The target is pantoate--beta-alanine ligase from an unclassified Verrucomicrobiota organism, possibly a single domain of the enzyme.

Target sequence: MVLHKALLAAANASEKSARDIVDLARKMIGAAPLAQIDYVELVDAETLQPVEMVRPNSLLALAVFFGKTRLIDNILLA

Starting nanobody, numbered sequentially along the chain: QVQLAETGGGLVQPGGARTLSCAASESISSMLIIGWYRQAPGKPRELVAEINLGRKLTYGDSLKGRFTISRDNAANTVNLQMNNLAPEDTALYYCNAVTPRRFGRYQYWGQGTQVTVSS

Here is the predicted structure of the unmutated complex.
Amino acid sequence: MVLHKALLAAANASEKSARDIVDLARKMIGAAPLAQIDYVELVDAETLQPVEMVRPNSLLALAVFFGKTRLIDNILLA
Amino acid sequence: QVQLAETGGGLVQPGGARTLSCAASESISSMLIIGWYRQAPGKPRELVAEINLGRKLTYGDSLKGRFTISRDNAANTVNLQMNNLAPEDTALYYCNAVTPRRFGRYQYWGQGTQVTVSS
């Protein structure tokens, strides 16, 4: 599943900035047919506010439309 | 375990307004998704409104912009303001929450509060 693969790639990446991690996930999802990204964000898992860099308790959250179906997935990076 | 409790239902005249409230047993600020669904008899449950990531609002298409979701972090509630109610809005309204903790995502439902719009 492309969502899961994108999350795993971000989790295994050496990048520490939110921009680079989000861009990686968006690029991988964008290659999938019919995917329309709702959001891809790196946030603090307790507050859900954006973070600029990976840190303990960072959550990568995404939602993607495939036609009429919205799929949601997330991974804790630290 | 998240517990969700809905209040504010009841009988309403057509054209009327009502505010539903959902109290949560855990902080709503940490919920990936929190919102409202409804189910009329013989129909599938449908999205009314939800807040994603604590800030991204989505409304169901059948609502024609008459409903507004908001949250009150101090009271730890999520509220649904319903305006210009019609008989088609008669349904059991459920609070729904999705948390990103433990075992991926957990989904929680309240028991629902009935809104009945007289025909």

Every structure here is computed, and every verdict on binding is a prediction drawn from the modeled interface, not a measurement.

## Mutant 1: positions 53 and 55

L53→V + R55→Q ranks lower than the starting design. The pair shortens a hydrophobic side chain and removes a positive charge in the binder's CDR2. Neither design has a reliable pose, so contacts cannot explain the drop, and we keep the start.

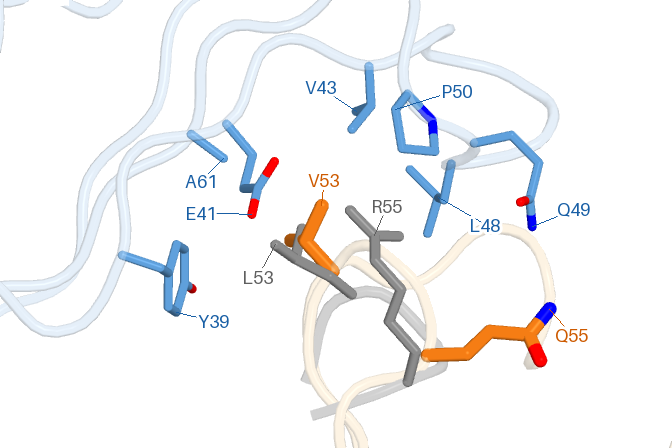
L53→V + R55→Q near target Y39, E41 and L48, with old side chains gray, new ones orange and target residues blue. Only one of the repeated predictions is pictured each time, with dashes for its possible hydrogen bonds; the text counts only contacts that most of the models share.

## Mutant 2: positions 101 and 106

With R101→M + Y106→Q, both in CDR3, predicted affinity is higher, and this becomes the best design so far. A credible pose now emerges. Yet binder M101 only grazes target N74, and binder Q106 makes no consistent contact. The benefit may be indirect, perhaps through the loop's shape, and we cannot assign it to either mutation.

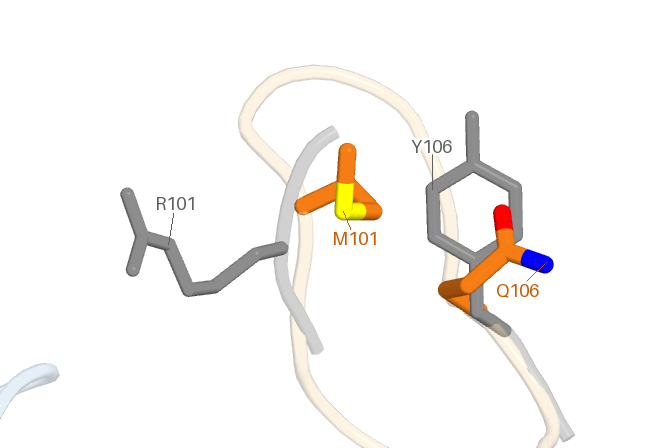
R101→M + Y106→Q, with no target residue close enough to be drawn.

## Mutant 3: positions 55 and 100

R55→G + P100→R scores far below the best design so far, and the pose becomes uncertain. Before mutation, binder R55 forms a salt bridge with target E41 and a hydrogen bond to the backbone of target L48. Glycine's lack of a side chain rules out both. In CDR3, binder P100 rests against target L59, a nonpolar spot that probably suits a compact ring better than a long, charged arginine.

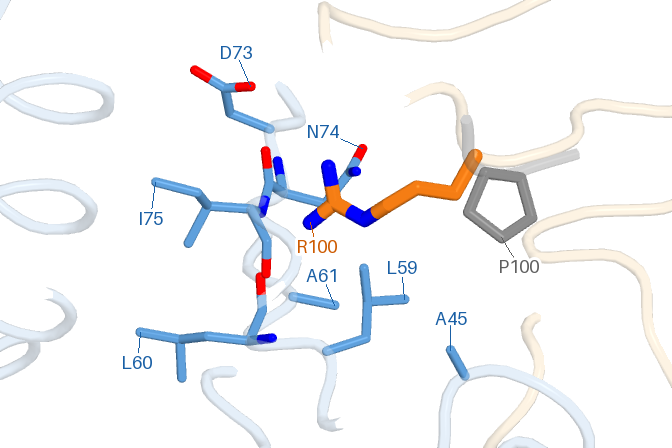
P100→R laid onto the earlier design's pose, near target L59, A61 and N74.

## Mutant 4: positions 30 and 56

Predicted affinity is lower for S30→H + K56→L, which has no dependable pose. Binder S30, in CDR1, only brushes target E46 and L48. Binder K56 does more, lying against target Y39 and E41 and pairing with the latter's charge. Leucine cannot form that salt bridge, a plausible cost, though the bulkier histidine may also contribute.

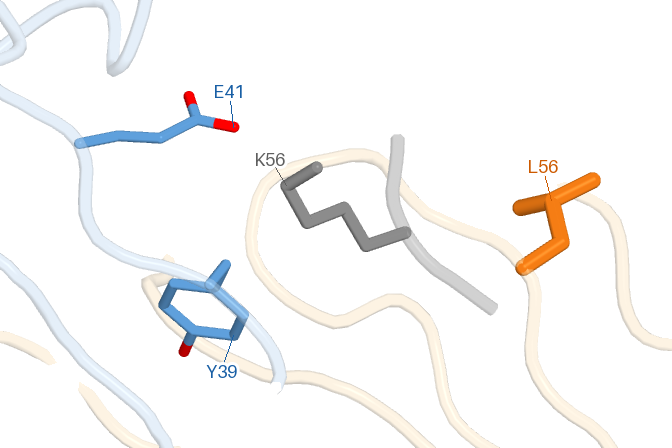
K56→L laid onto the earlier design's pose, beside target Y39 and E41.

## Mutant 5: positions 33 and 101

I33→M + M101→R ranks about level with the best design so far, which we keep. Methionine at CDR1 position 33 covers target I72 as isoleucine does, and the restored arginine only skims target N74 and L76. Elsewhere, contacts are traded: binder T58 gains a hydrogen bond to target D38, for example, while binder N52 loses one to target R70. Methionine at 101 therefore seems dispensable, at least alongside M33.

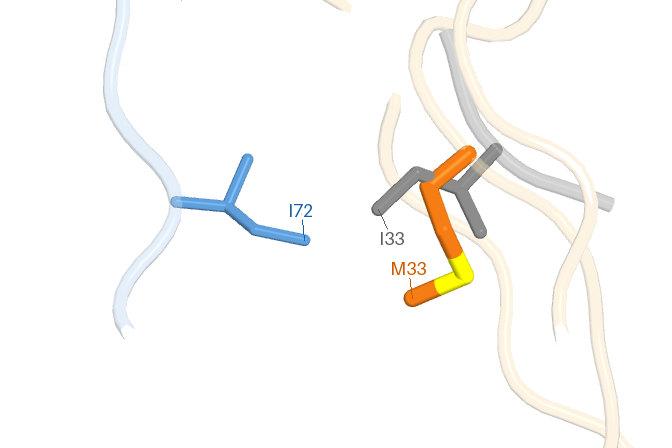
I33→M beside target I72.

## Mutant 6: positions 29 and 55

S29→E + R55→K ranks far lower, with no convincing pose. Lysine keeps the charge at binder position 55, but it lacks arginine's broad guanidinium group and may fail to reach target E41 and L48 together. Binder S29 lightly touches the target's E46–L48 loop, where a glutamate could be repelled by E46.

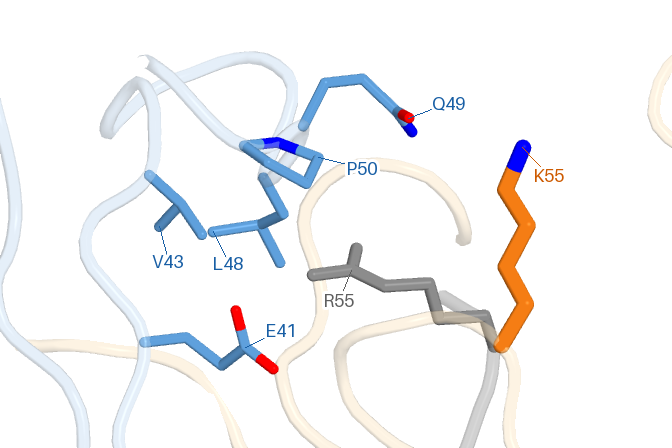
R55→K near target E41, L48 and P50.

## Mutant 7: positions 29 and 104

For S29→D + G104→E, predicted affinity is far lower and the pose is lost. Both original residues make only glancing contact, binder S29 near target E46 and binder G104 at target N74. The mutations add acids near the target's own E46 and D73, and CDR3 loses a flexible glycine. Either effect could be responsible.

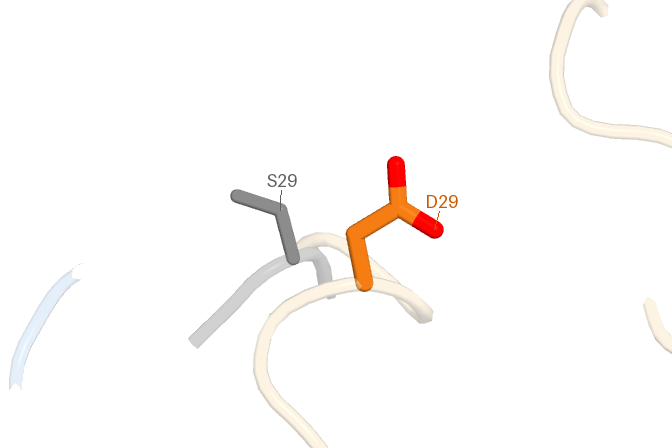
S29→D, with no target residue close enough to be drawn.

## Mutant 8: positions 52 and 55

N52→D + R55→K scores below the best design so far and cannot be placed reliably. Binder N52, in CDR2, lies against target Y39 and hydrogen-bonds to both it and target R70. Aspartate has the same shape but cannot donate a side-chain hydrogen bond, and it brings negative charge toward an acidic strand. Lysine again replaces R55, so the two effects remain entangled.

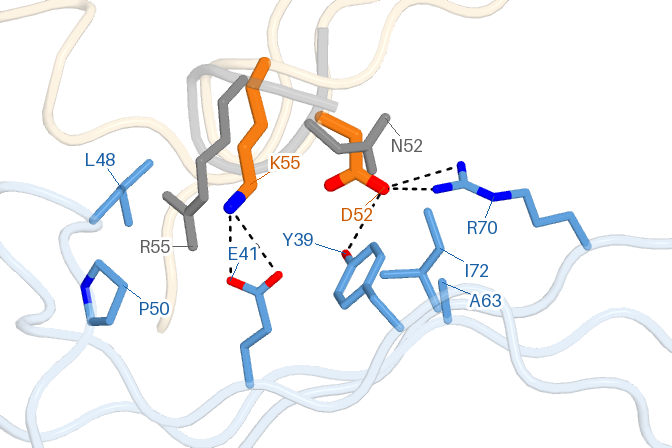
N52→D + R55→K near target Y39, E41, L48 and R70.

## Mutant 9: positions 50 and 53

E50→L + L53→I ranks far lower, and the model no longer settles on a pose. Leucine removes the salt bridge between binder E50, in CDR2, and target R70. Binder L53 nestles against target Y39 and E41, and isoleucine, which branches closer to the backbone, may fit there less well.

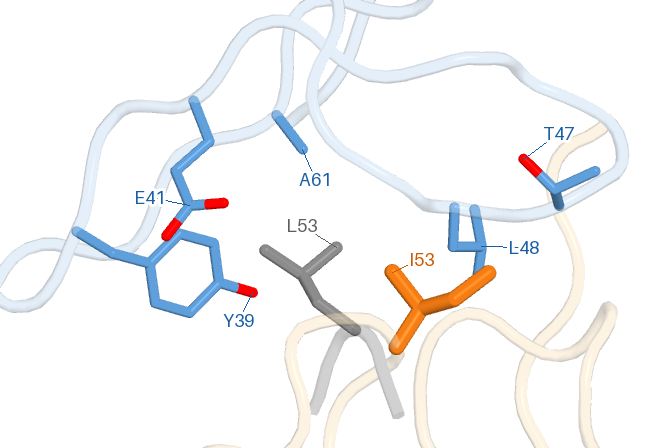
L53→I laid onto the earlier design's pose, near target Y39, E41 and L48.

## Mutant 10: positions 56 and 105

Predicted affinity is far higher with K56→R + R105→Y, which becomes the best design so far. Binder R56 retains lysine's salt bridge to target E41 and its contact with target Y39. In CDR3, position 105 gives up a salt bridge to target D73 and a contact with N74, and the new tyrosine lies on target I72.

The neighbors change too. Binder R102 gains a backbone-to-backbone hydrogen bond with target L76, and binder F103 meets H4 and L7 on the target's helix. A better-seated CDR3 may outweigh the lost charge pair, although neither mutation is tested alone.

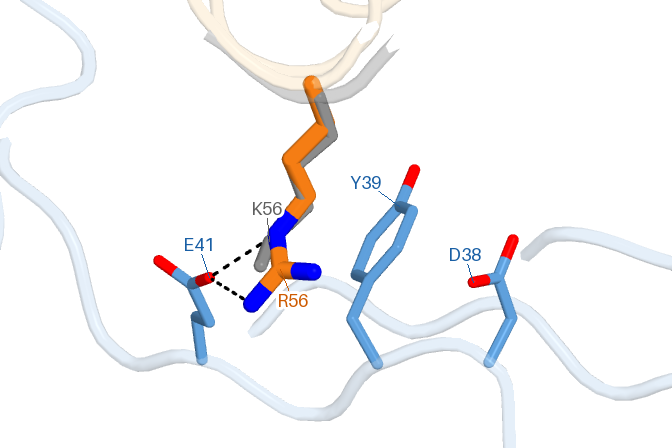
K56→R near target D38, Y39 and E41.

## Mutant 11: positions 53 and 100

L53→H + P100→N scores far below the new best design so far, without a trustworthy pose. Two nonpolar binder residues turn polar: L53, against target Y39 and E41, and P100, against target L59. Both patches probably lose hydrophobic contact, and CDR3 also loses proline's stiffness.

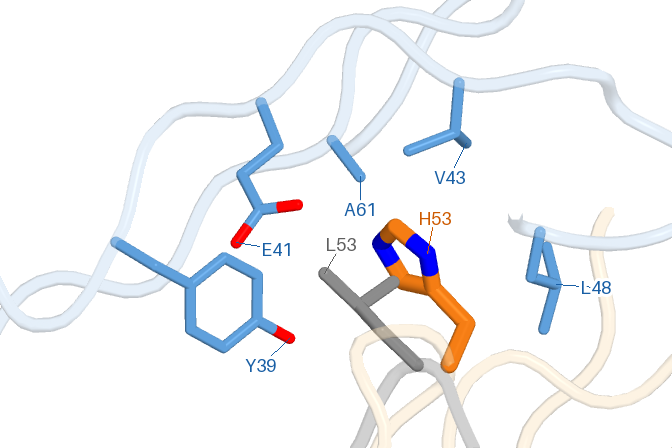
L53→H laid onto the earlier design's pose, near target Y39, E41 and V43.

## Mutant 12: positions 32 and 56

L32→Q + R56→K ranks lower, though it holds a pose. In CDR1, binder L32 sits against target N74, whereas glutamine hydrogen-bonds to target Y39 and N74. Lysine at 56 pairs with target D38 instead of E41 and leaves Y39. Binder G104 gains a backbone hydrogen bond to target D73, while binder N52 loses its bond to target R70. The new polar contacts apparently do not repay what is lost.

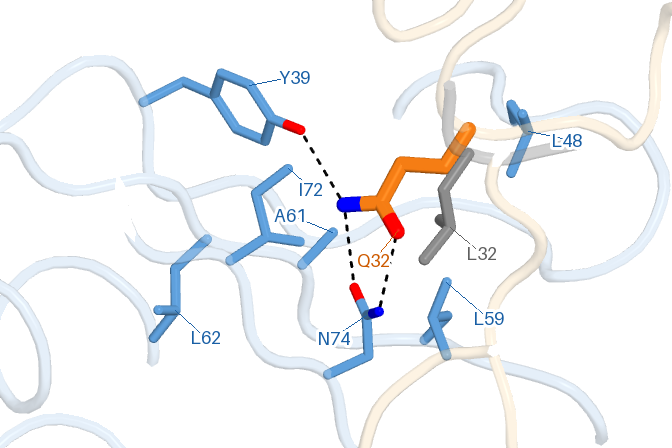
L32→Q near target Y39, L59 and N74.

## Mutant 13: positions 50 and 102

With E50→P + R102→F, predicted affinity is far lower and no clear pose remains. Proline removes the binder's salt bridge to target R70 and may distort the strand leading into CDR2. Binder R102 lies along target L76 and bonds to it through the backbone. Phenylalanine could in principle keep that bond, so position 50 is the likelier cause, though this is unproven.

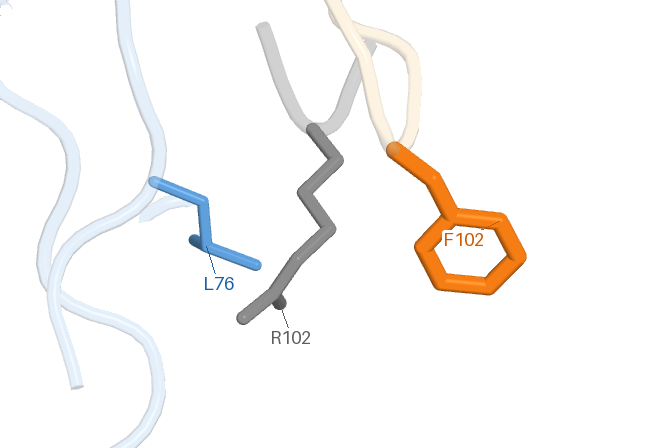
R102→F laid onto the earlier design's pose, beside target L76.

## Mutant 14: positions 56 and 100

R56→K + P100→L ranks far lower and loses the pose. Binder R56 engages target Y39 and E41, but lysine here has been compatible with a pose before. That casts suspicion on position 100. Leucine is hydrophobic enough for target L59, so proline's shape or backbone restraint may be what matters.

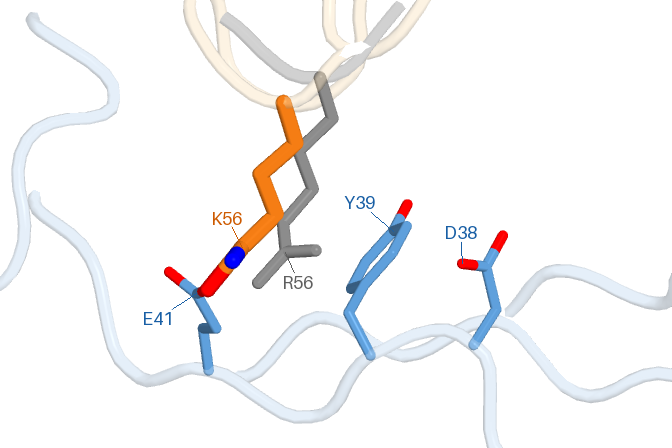
R56→K near target D38, Y39 and E41.

## Mutant 15: positions 32 and 53

L32→I + L53→G scores far below the best design so far, and its placement is uncertain. Glycine strips away the binder side chain that covers target Y39 and E41, probably leaving a gap. Isoleucine at 32 is a subtler change beside target N74, but we cannot separate its share.

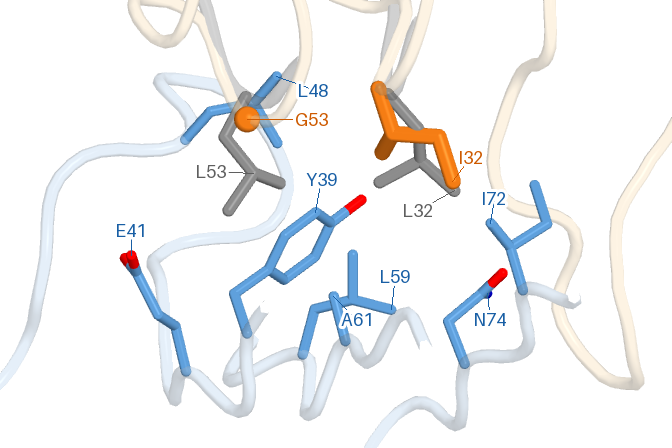
L32→I + L53→G laid onto the earlier design's pose, near target Y39, E41 and N74.

## Mutant 16: positions 32 and 105

Predicted affinity is lower for L32→T + Y105→I. The smaller threonine only brushes target L48, L59 and N74, where leucine sits firmly on N74. Isoleucine at 105 keeps target I72 and adds D73 and N74, but binder G104 loses a backbone hydrogen bond to target N74. Touching more residues may count for less than seating the loop well.

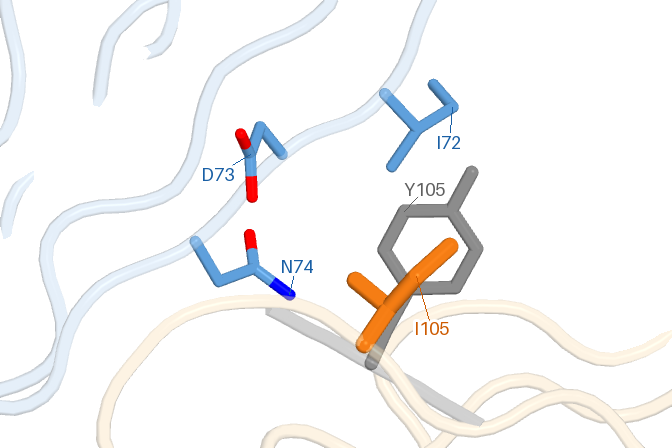
Y105→I near target I72, D73 and N74.

## Mutant 17: positions 32 and 55

L32→D + R55→H ranks far lower, with no well-defined pose. Aspartate puts a charge where binder L32 meets target N74. Histidine, shorter than arginine and mostly neutral, is unlikely to reproduce binder R55's contacts with target E41, L48 and P50.

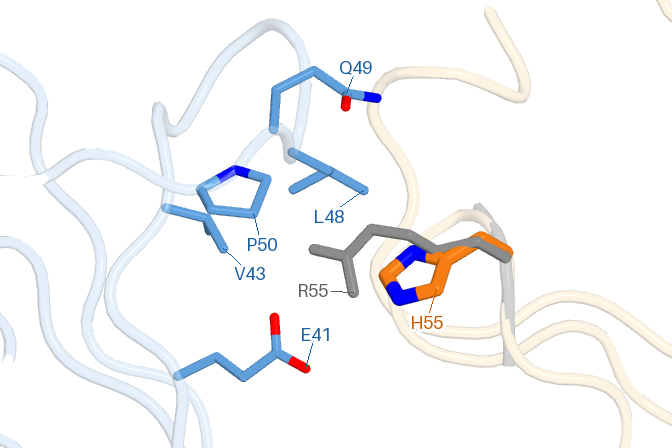
R55→H laid onto the earlier design's pose, near target E41, L48 and P50.

## Mutant 18: positions 56 and 103

R56→I + F103→I scores far below the best design so far, and here a pose survives to show the losses. Binder I56 still touches target Y39 but has no salt bridge to E41. Binder F103 spans target H4, L7, L8 and I75, whereas isoleucine reaches only I75. Hydrophobic character alone seems insufficient at these sites.

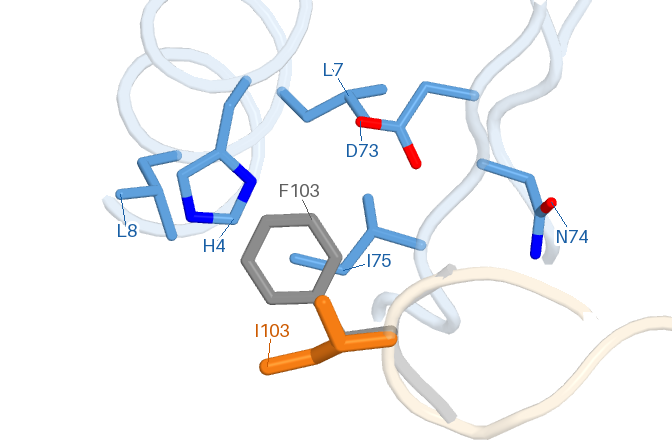
F103→I near target H4, L7, L8 and I75.

## Mutant 19: positions 103 and 107

For F103→G + Q107→E, predicted affinity is far lower and the pose dissolves. Binder Q107, in CDR3, has no lasting target contact, so losing the ring that bridges the target's helix and I75 is the likelier explanation. The added negative charge could also play a part.

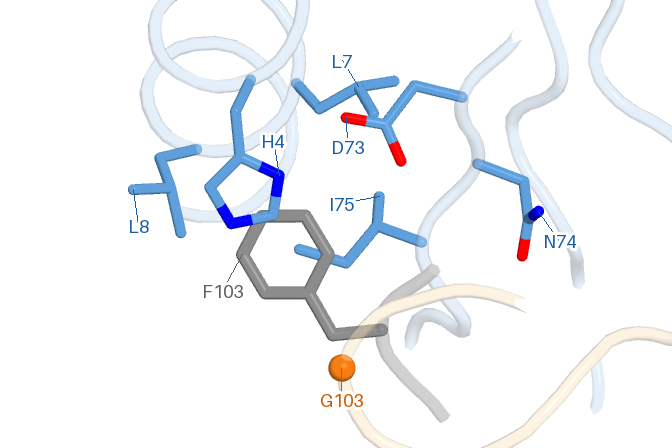
F103→G near target H4, L7, L8 and I75.

## What the predictions favor

The best design overall is mutant 10, carrying K56→R + R101→M + R105→Y + Y106→Q. It ranks far higher than the start, with a moderately confident modeled interface.

Final sequence: QVQLAETGGGLVQPGGARTLSCAASESISSMLIIGWYRQAPGKPRELVAEINLGRRLTYGDSLKGRFTISRDNAANTVNLQMNNLAPEDTALYYCNAVTPMRFGYQQYWGQGTQVTVSS

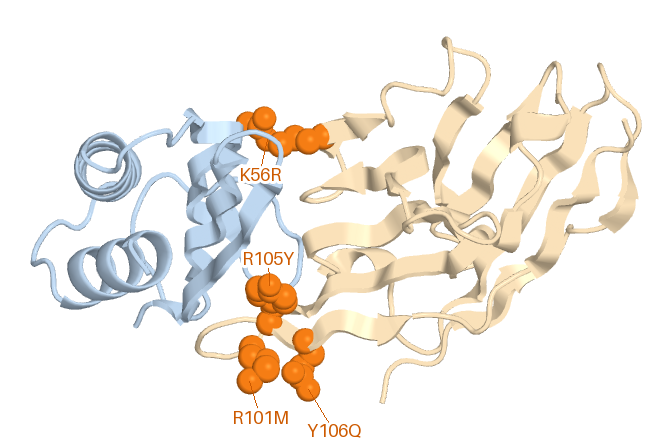
The final complex, with the target pale blue, the binder pale orange and side chains that differ from the start as orange spheres.

Because the mutations come in pairs, the preferences at single positions are inferences. In CDR2, the predictions favor arginines at binder positions 55 and 56, both pairing with target E41. Beside them, they favor leucine at 53 against target Y39, asparagine at 52 bonding to target Y39 and R70, and glutamate at 50 opposite target R70.

In CDR3, they favor a loop that follows the target's I72–L76 strand, with backbone hydrogen bonds from binder M101 and G104 to target N74, and from binder R102 to target L76. The preferred side chains are proline at 100 on target L59, a large aromatic at 103 between the helix and I75, and tyrosine at 105 on target I72. In CDR1, leucine suits position 32, while 33 appears to accept isoleucine or methionine.

The predictions argue against adding acids near the target's acidic residues, removing the salt bridges to E41 and R70, shrinking binder L53 or F103, and replacing binder P100. Even conservative swaps, such as lysine for arginine at binder positions 55 and 56, appear only in lower-ranking mutants.